The target was a bacterial DUF3597 domain-containing protein.

Target sequence: MSIFGKIMSAIFGTKADAAPAGGGAAGGAAPAGGSSSAAPGAAPAQTVDVAPILDKAVAAKGEKLEWRTSIVDLMKALDIDSSFAARKELAKELGYTGDSNDSASMNIWLHKQVMTKLAANGGKLPPEIKQ

Starting minibinder sequence: SAEMRNQIKELKNLIREAKRLIKSGKLSEKNLRELKREYRIGSREYKKIVKRFEEVEAKGEEDEEEIEKKLDERVARYQNKLYLMIKKVKKEIN

A model of the two together, with the target as the first chain:
């Protein structure tokens, strides 16, 4: 499983990308009926509030992990390898084209991309995190 | 390792930039106070990181990987804090 996939699974669980089996969930409308037209400004529906999940993970670690601003702290809170090598691999997975030796810039970009993808995949972000 | 030395050097460069901005005289009272706080914390942690890194290089290989992982995380943490604060302050100046 990819590093990004581990992050998504840790926050959304393994059922996050599974459609309801009956197809009768709130988002069960057929894609042919215009599912792409709902992307901009889509209602958050029954989305996953990431803040309680991540705050709980941080509390379990016993450290002050600032997941709201730090990709390293986010990954550490989720028990995901947060080493420089792992962050470079995540950057490759997400399409980072900058200089990985400028690790502060890379880490900020990674955090923004992960948060953007959380929001795009039904994650409710706290209001202090702007995309 | 060479990567760890580079990451520590990058942290030092961010500390140096924070000091330069503190001395610039161009910051609001709020941003000056906040940047000074991050500068003090980052400088103290930088010294601890360097000391610990030098100990690891002298100690041998048995637990080097675990200790370097923790150092990597600490370095990245304070790089992040300083980088974000510097970016915020530079927006105010420009």
């Amino acid at each position: 499983m990819s590093i990004f996939g581990k992050i998504m699974s840790a926050i959304f669980g393994t059922k996050a990308d599974a459609a309801p089996a009956g197809g009768g969930a709130a988002g069960g409308a057929a894609p042919a009926g215009g599912s792409s037209s709902a992307a901009p400004g889509a209602a958050p529906a029954q989305t996953v509030d990431v803040a309680p999940i991540l705050d709980k993970a941080v509390a379990a670690k016993g450290e002050k992990l600032e997941w709201r601003t730090s990709i390293v702290d986010l990954m550490k809170a989720l028990d995901i390898d947060s080493s420089f090598a792992a962050r470079k691999e995540l950057a490759k997975e997400l399409g980072y084209t900058g200089d990985s030796n400028d690790s502060a810039s890379m880490n900020i970009w990674l955090h923004k991309q992960v948060m953007t993808k959380l929001a795009a995949n039904g994650g409710k972000l706290p209001p202090e995190i702007k995309q | 390792s060479a990567e760890m030395r580079n990451q520590i050097k990058e942290l030092k460069n961010l500390i140096r930039e924070a000091k330069r901005l503190i001395k610039s005289g161009k910051l609001s009272e709020k941003n000056l106070r906040e940047l000074k706080r991050e500068y003090r914390i980052g400088s103290r942690e930088y010294k601890k990181i360097v000391k610990r890194f030098e100990e690891v290089e002298a100690k041998g290989e048995e637990d080097e990987e675990e200790i370097e992982k923790k150092l990597d995380e600490r370095v990245a943490r304070y790089q992040n804090k300083l980088y974000l604060m510097i970016k915020k302050v530079k927006k105010e100046i420009n």

All structures and outcomes here were computed from models of the binding interface, not measured.

Trial 1 introduced E73→I, and predicted binding improved relative to the starting design. In helix 3 of the binder, the glutamate had lain against target V72 and K76, forming a salt bridge with K76 and a hydrogen bond with target S82. Isoleucine gave these up and rested against target S82 and S83. Binder K69 also reached S83, while binder Y83 lost its hydrogen bond to target S105. A nonpolar fit here may have been worth more than the salt bridge, since charged groups pay a price for shedding water. The E73→I variant became the running best.

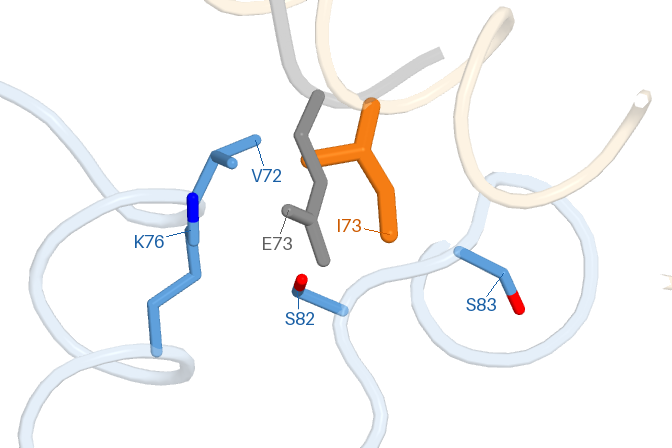
E73→I near target V72, K76, S82 and S83, with the old side chain in gray, the new one in orange and target residues in blue. Dashes in these pictures mark polar contacts in a single prediction; the text follows the consensus of the predictions, so the two can differ.

Trial 2 combined I73→K, Q79→F and L84→I, all in helix 3. Think of this set as a large downgrade to predicted binding. Beforehand, I73 had touched target S82 and S83, Q79 had hydrogen-bonded to target S103, and L84 had sat against target T69 and I108. The variant could not be placed reliably on the target, so its contacts were unknown, and no single mutation could be blamed.

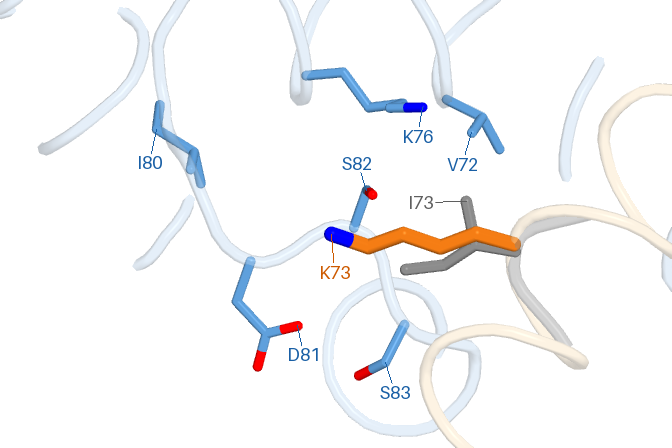
I73→K overlaid on the earlier design's pose, near target V72, K76, S82 and S83.

In trial 3, E10→Q in helix 1 was expected to leave binding about as it was. The glutamate had hydrogen-bonded to target S103 but lay against target D102, another negative residue. Glutamine removed that pairing and bonded to the backbone of target N101 and S103, while binder Q7 gained a bond to the N101 backbone. Relief from repulsion may have been offset by the lost packing against D102. The mutation was not kept.

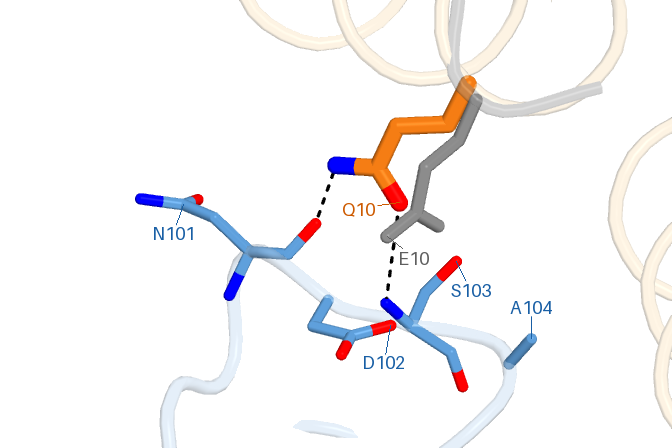
E10→Q beside target N101, D102 and S103.

Trial 4 made Q79→K, and the modelled complex bound far less tightly than the running best. Lysine preserved the hydrogen bond to target S103, and the only loss elsewhere was the proximity of binder R77 to the similarly charged target K76. These contacts did not explain the drop, and Q79 stayed.

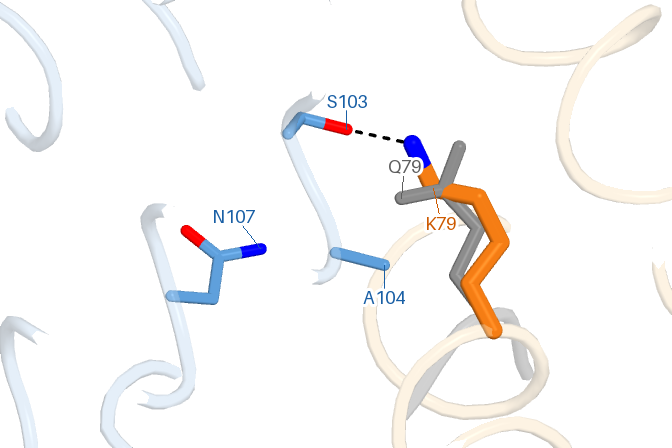
Q79→K with target S103, A104 and N107.

The A76→T variant of trial 5 was predicted to bind the target much worse. This helix 3 alanine had only grazed target V72, R87 and N107. Threonine made fuller contact with V72, and binder E10, I73 and R77 also gained packing. However, binder K69 and D72 both lost touch with target S83, and D72 lost its hydrogen bond to the backbone of target F84. The larger, branched side chain probably shifted the helix away from those partners, which suggested that a residue with little contact can matter by being small.

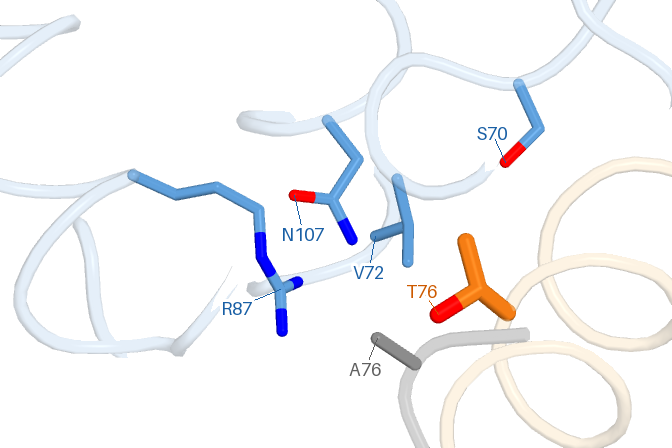
A76→T among target S70, V72, R87 and N107.

Trial 6 brought together E3→M, I73→M and Q79→D. What they did, basically, was reduce predicted binding. In helix 1, M3 still touched target F84 but could not replace the glutamate's salt bridge to target K88. M73 traded target S83 for V72, and D79 retained the hydrogen bond to target S103. The lost contacts or the new charge at position 79 could have contributed, but the trial did not separate them.

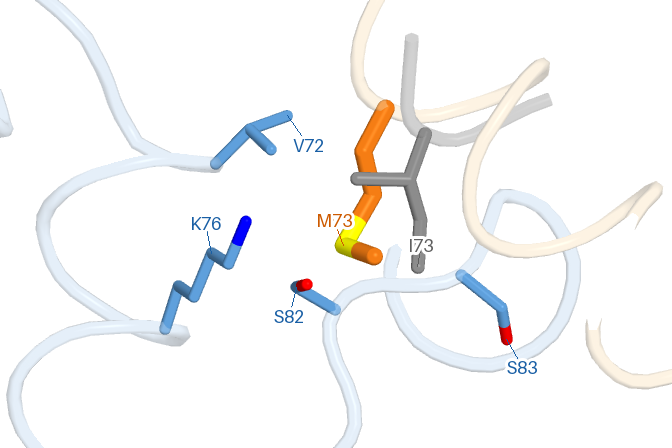
I73→M near target V72, K76, S82 and S83.

Trial 7 introduced Q79→W, and relative to the running best, computed binding persisted almost unchanged. Tryptophan replaced the hydrogen bond to target S103 with packing against target A104 and I108. Nearby, binder N80 lost its bond to the backbone of target T69, binder K81 its salt bridge to target E66, and binder Y83 its contact with A104. The large ring seemed to gain about as much from the nonpolar patch as it cost in other interactions, and it was not carried forward.

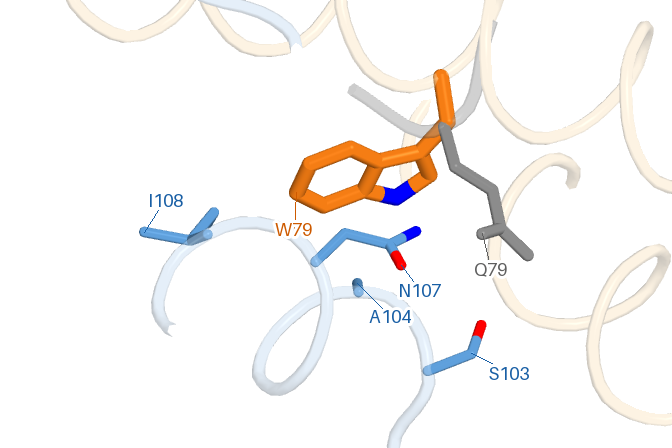
Q79→W with target S103, A104, N107 and I108.

Trial 8 tested E3→Q, which is best thought of as a neutral mutation for predicted binding. Glutamine stayed against target F84 and gave up the salt bridge to target K88. That charge pair apparently added little, which also made its loss a less likely explanation for trial 6. The running best retained E3.

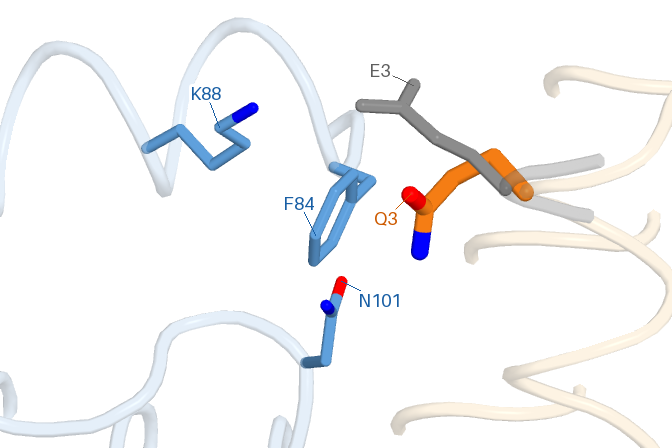
E3→Q beside target F84 and K88.

In trial 9, N6→Q, K69→L and Q79→H together were expected to weaken binding greatly. N6, in helix 1, had hydrogen-bonded to the backbone of target N101. In helix 3, K69 had leaned on target S83 and Q79 had bonded to target S103. The prediction gave no dependable arrangement of the new complex, leaving the cause unresolved.

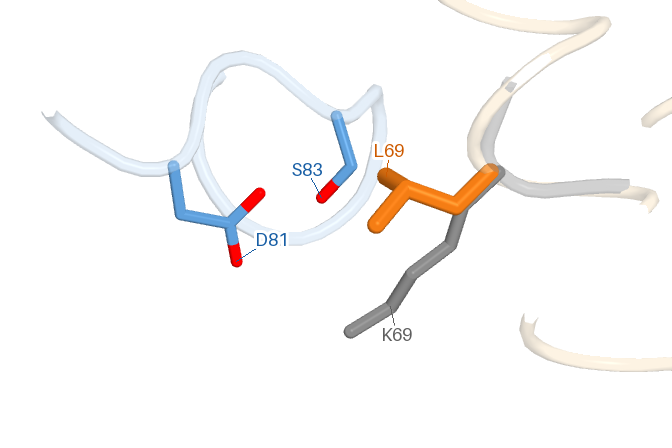
K69→L superimposed on the earlier design's pose, beside target D81 and S83.

Trial 10 made E10→I, and the modelled complex bound about as tightly as the running best. Isoleucine touched target D102 without charge repulsion but lost the hydrogen bonds to target S103, while binder Q7 again bonded to the backbone of target N101. Acidic, neutral polar and nonpolar side chains had now fared alike at position 10, perhaps because each traded one advantage for another. E10 remained.

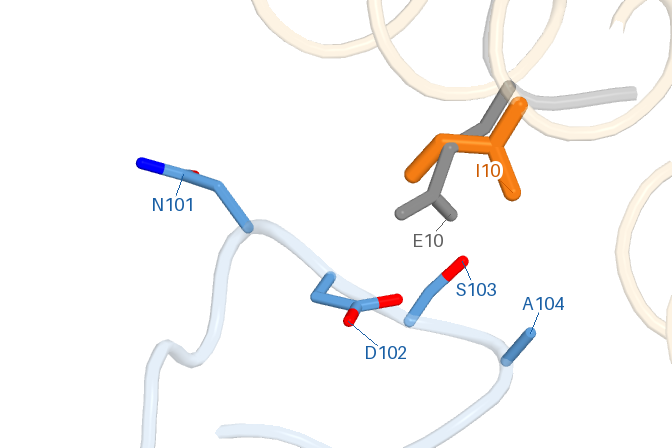
E10→I next to target N101, D102 and S103.

The R77→Y variant of trial 11 was predicted to bind the target far worse. From helix 3, arginine had formed a salt bridge with target D73 and a hydrogen bond to the backbone of target K64. Tyrosine made neither and merely brushed target E66 and D73. Binder I73 also lost contact with target S83, and binder N80 with target S70. The site appeared to suit a long, positive hydrogen-bond donor, even with target K76 nearby.

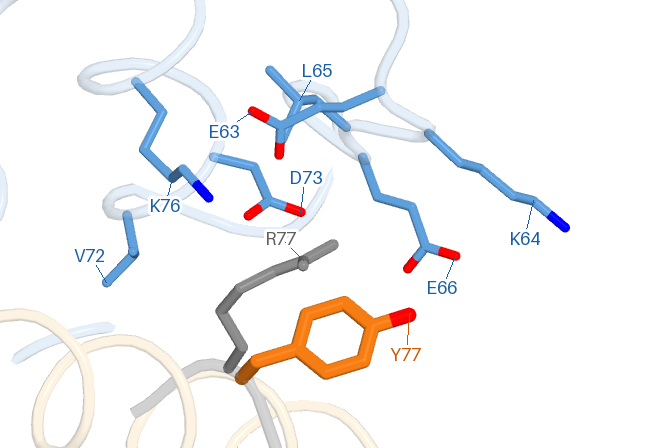
R77→Y among target K64, E66, D73 and K76.

Trial 12 tried R77→L, and what this did was reduce predicted binding, though less severely than tyrosine. Leucine likewise lost the salt bridge and backbone bond, keeping only a glancing contact with target D73, and binder I73 shifted from target S83 to V72. With both an aromatic and an aliphatic replacement falling short, arginine's polar interactions were the likely missing ingredient. R77 stayed.

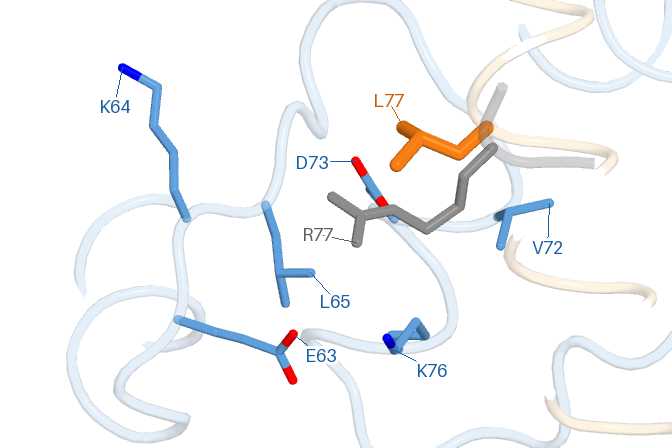
R77→L near target K64, V72, D73 and K76.

Trial 13 introduced M4→L, Q7→L and K12→L in helix 1, and relative to the running best, predicted binding improved. Positions 4 and 12 had no consistent contact with the target before or after. Position 7 lay against target F84 in both designs, and leucine was plausibly a better partner than glutamine for that nonpolar ring. Elsewhere, binder Y83 regained its hydrogen bond to target S105, and binder L84 lost contact with target T69. Leucine also favors helices, so indirect effects were possible, and no mutation could take the credit alone. All three were carried into the new running best.

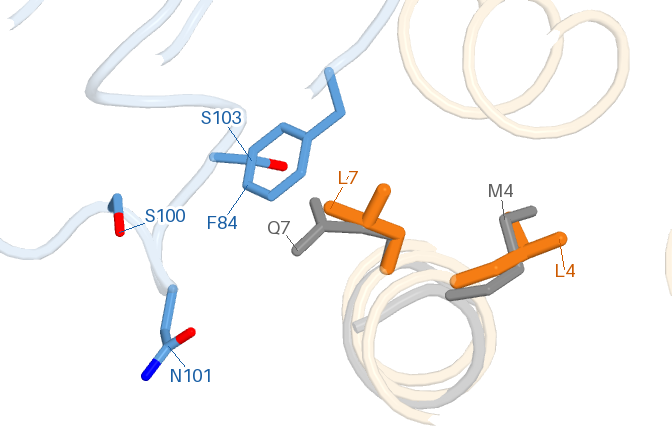
Q7→L and M4→L, shown with target F84, N101 and S103.

Trial 14 combined D72→P, Q79→M and Y83→W in helix 3. Think of these as a steep downgrade to computed binding. D72 had lain against target S83 and F84, bonded to the F84 backbone and formed a salt bridge with target R87. Q79 had bonded to target S103, while Y83 had covered target A104 and I108 and bonded to S105. No trustworthy placement emerged for the variant. Proline removes the charge and tends to disrupt helices, making it a reasonable suspect, but its effect was not isolated.

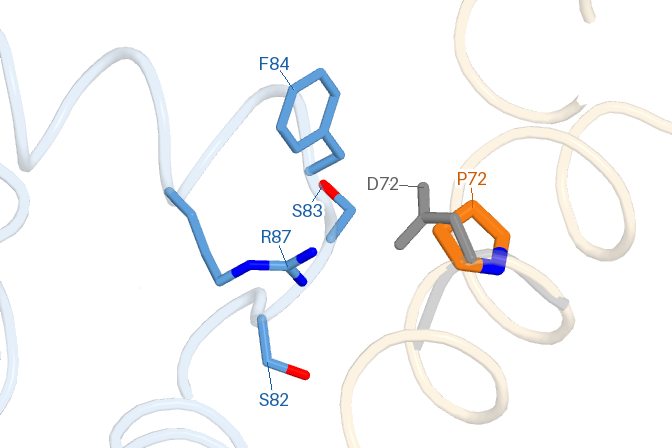
D72→P overlaid on the earlier design's pose, with target S83, F84 and R87.

In trial 15, E10→Q, I73→E and K81→R were expected to weaken binding. Q10 bonded to the target backbone as in trial 3, and E73 recovered its salt bridge to target K76 but lacked isoleucine's contact with target S83. R81 found no lasting partner, whereas lysine had paired with target E66, so conserving charge did not conserve the interaction. Hydrogen bonds from binder R77 to target K64 and from binder Y83 to target S105 also disappeared. The result agreed with the earlier preference for I73, although K81→R could also have contributed.

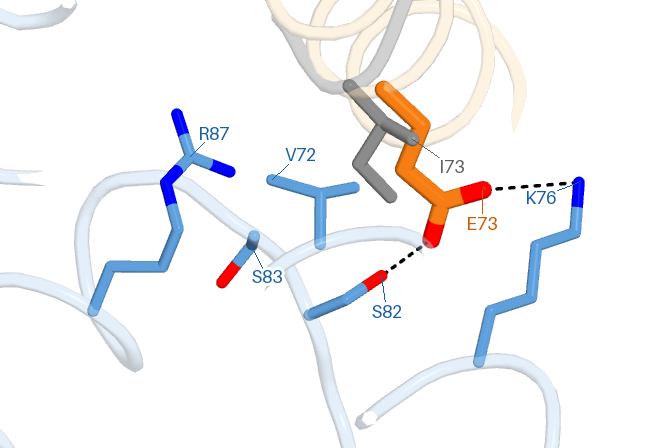
I73→E near target V72, K76, S82 and S83.

Trial 16 made E3→D, I73→V and N80→Q, and the modelled complex bound much less tightly than the running best. D3 kept its contacts with target F84 and K88, and Q80 kept those with target T69 and S70. V73 still touched target S82 but exchanged S83 for V72. So modest a change in contacts did not account for so large a loss.

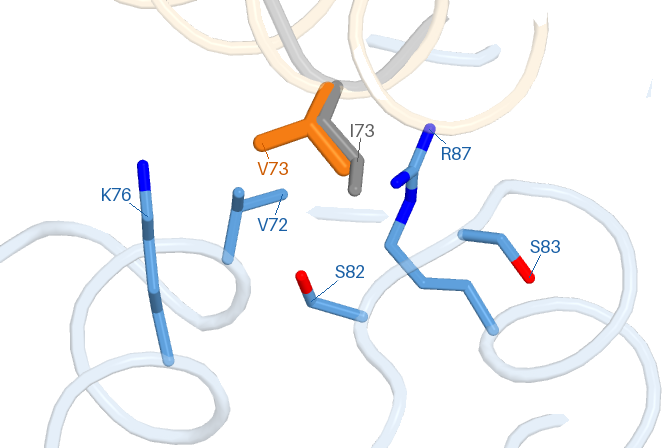
I73→V beside target V72, S82 and S83.

The L35→A variant of trial 17 was predicted to bind the target about as well as the running best. Position 35 lay in helix 2, where neither side chain had sustained contact with the target, which probably explained the tolerance. The mutation was not adopted.

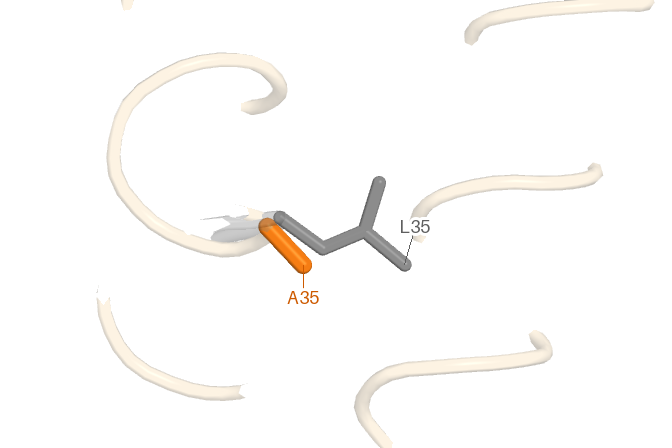
L35→A, with no target residue close enough to be drawn.

Trial 18 combined E3→T, E10→W and A76→I. What they did, in short, was sharply reduce predicted binding. E3 had contacted target F84 and K88, E10 had met target D102 and S103, and A76 had lightly touched target V72, R87 and N107. The variant's position on the target was too uncertain to assign new contacts. Crowding at position 76 would fit the threonine result in trial 5, but the other mutations could not be excluded.

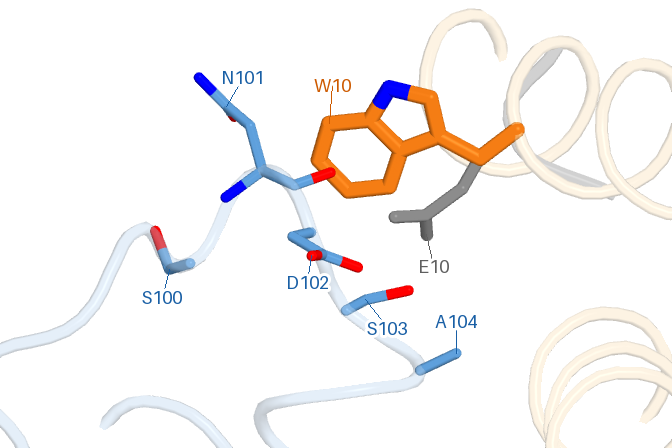
E10→W superimposed on the earlier design's pose, near target N101, D102 and S103.

The best design overall came from trial 13 and carried M4→L, Q7→L, K12→L and E73→I. It was predicted to bind far better than the starting design, and its interface was modelled with confidence.

Final sequence: SAELRNLIKELLNLIREAKRLIKSGKLSEKNLRELKREYRIGSREYKKIVKRFEEVEAKGEEDEEEIEKKLDIRVARYQNKLYLMIKKVKKEIN

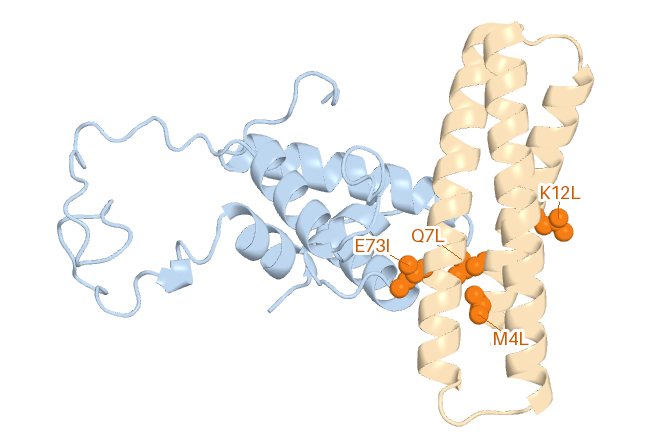
The whole final complex, with the target in pale blue, the binder in pale orange and side chains that differ from the start as orange spheres.

The predictions favored a binder whose helix 3 carried most of the interface. Single mutations gave the clearest support for nonpolar isoleucine over glutamate at position 73, against target S82 and S83, for a small alanine at 76, and for arginine at 77, reaching target D73 and the K64 backbone. The best design also paired binder K69 with target D81, binder D72 with target R87 and binder K81 with target E66. Its N80 bonded to the backbone of target T69, and its Y83 and L84 covered target I108, although none of these residues was tested alone. Position 79 accepted glutamine or tryptophan.

On helix 1, the predictions favored leucine at position 7 against target F84, at least in company with L4 and L12, while positions 3 and 10 did not need their negative charges. They argued against threonine and probably other larger residues at 76, against tyrosine or leucine at 77, and against lysine at 79, with proline at 72 a less certain hazard. Even conservative substitutions called for care, since together they could leave most contacts in place and still greatly weaken predicted binding.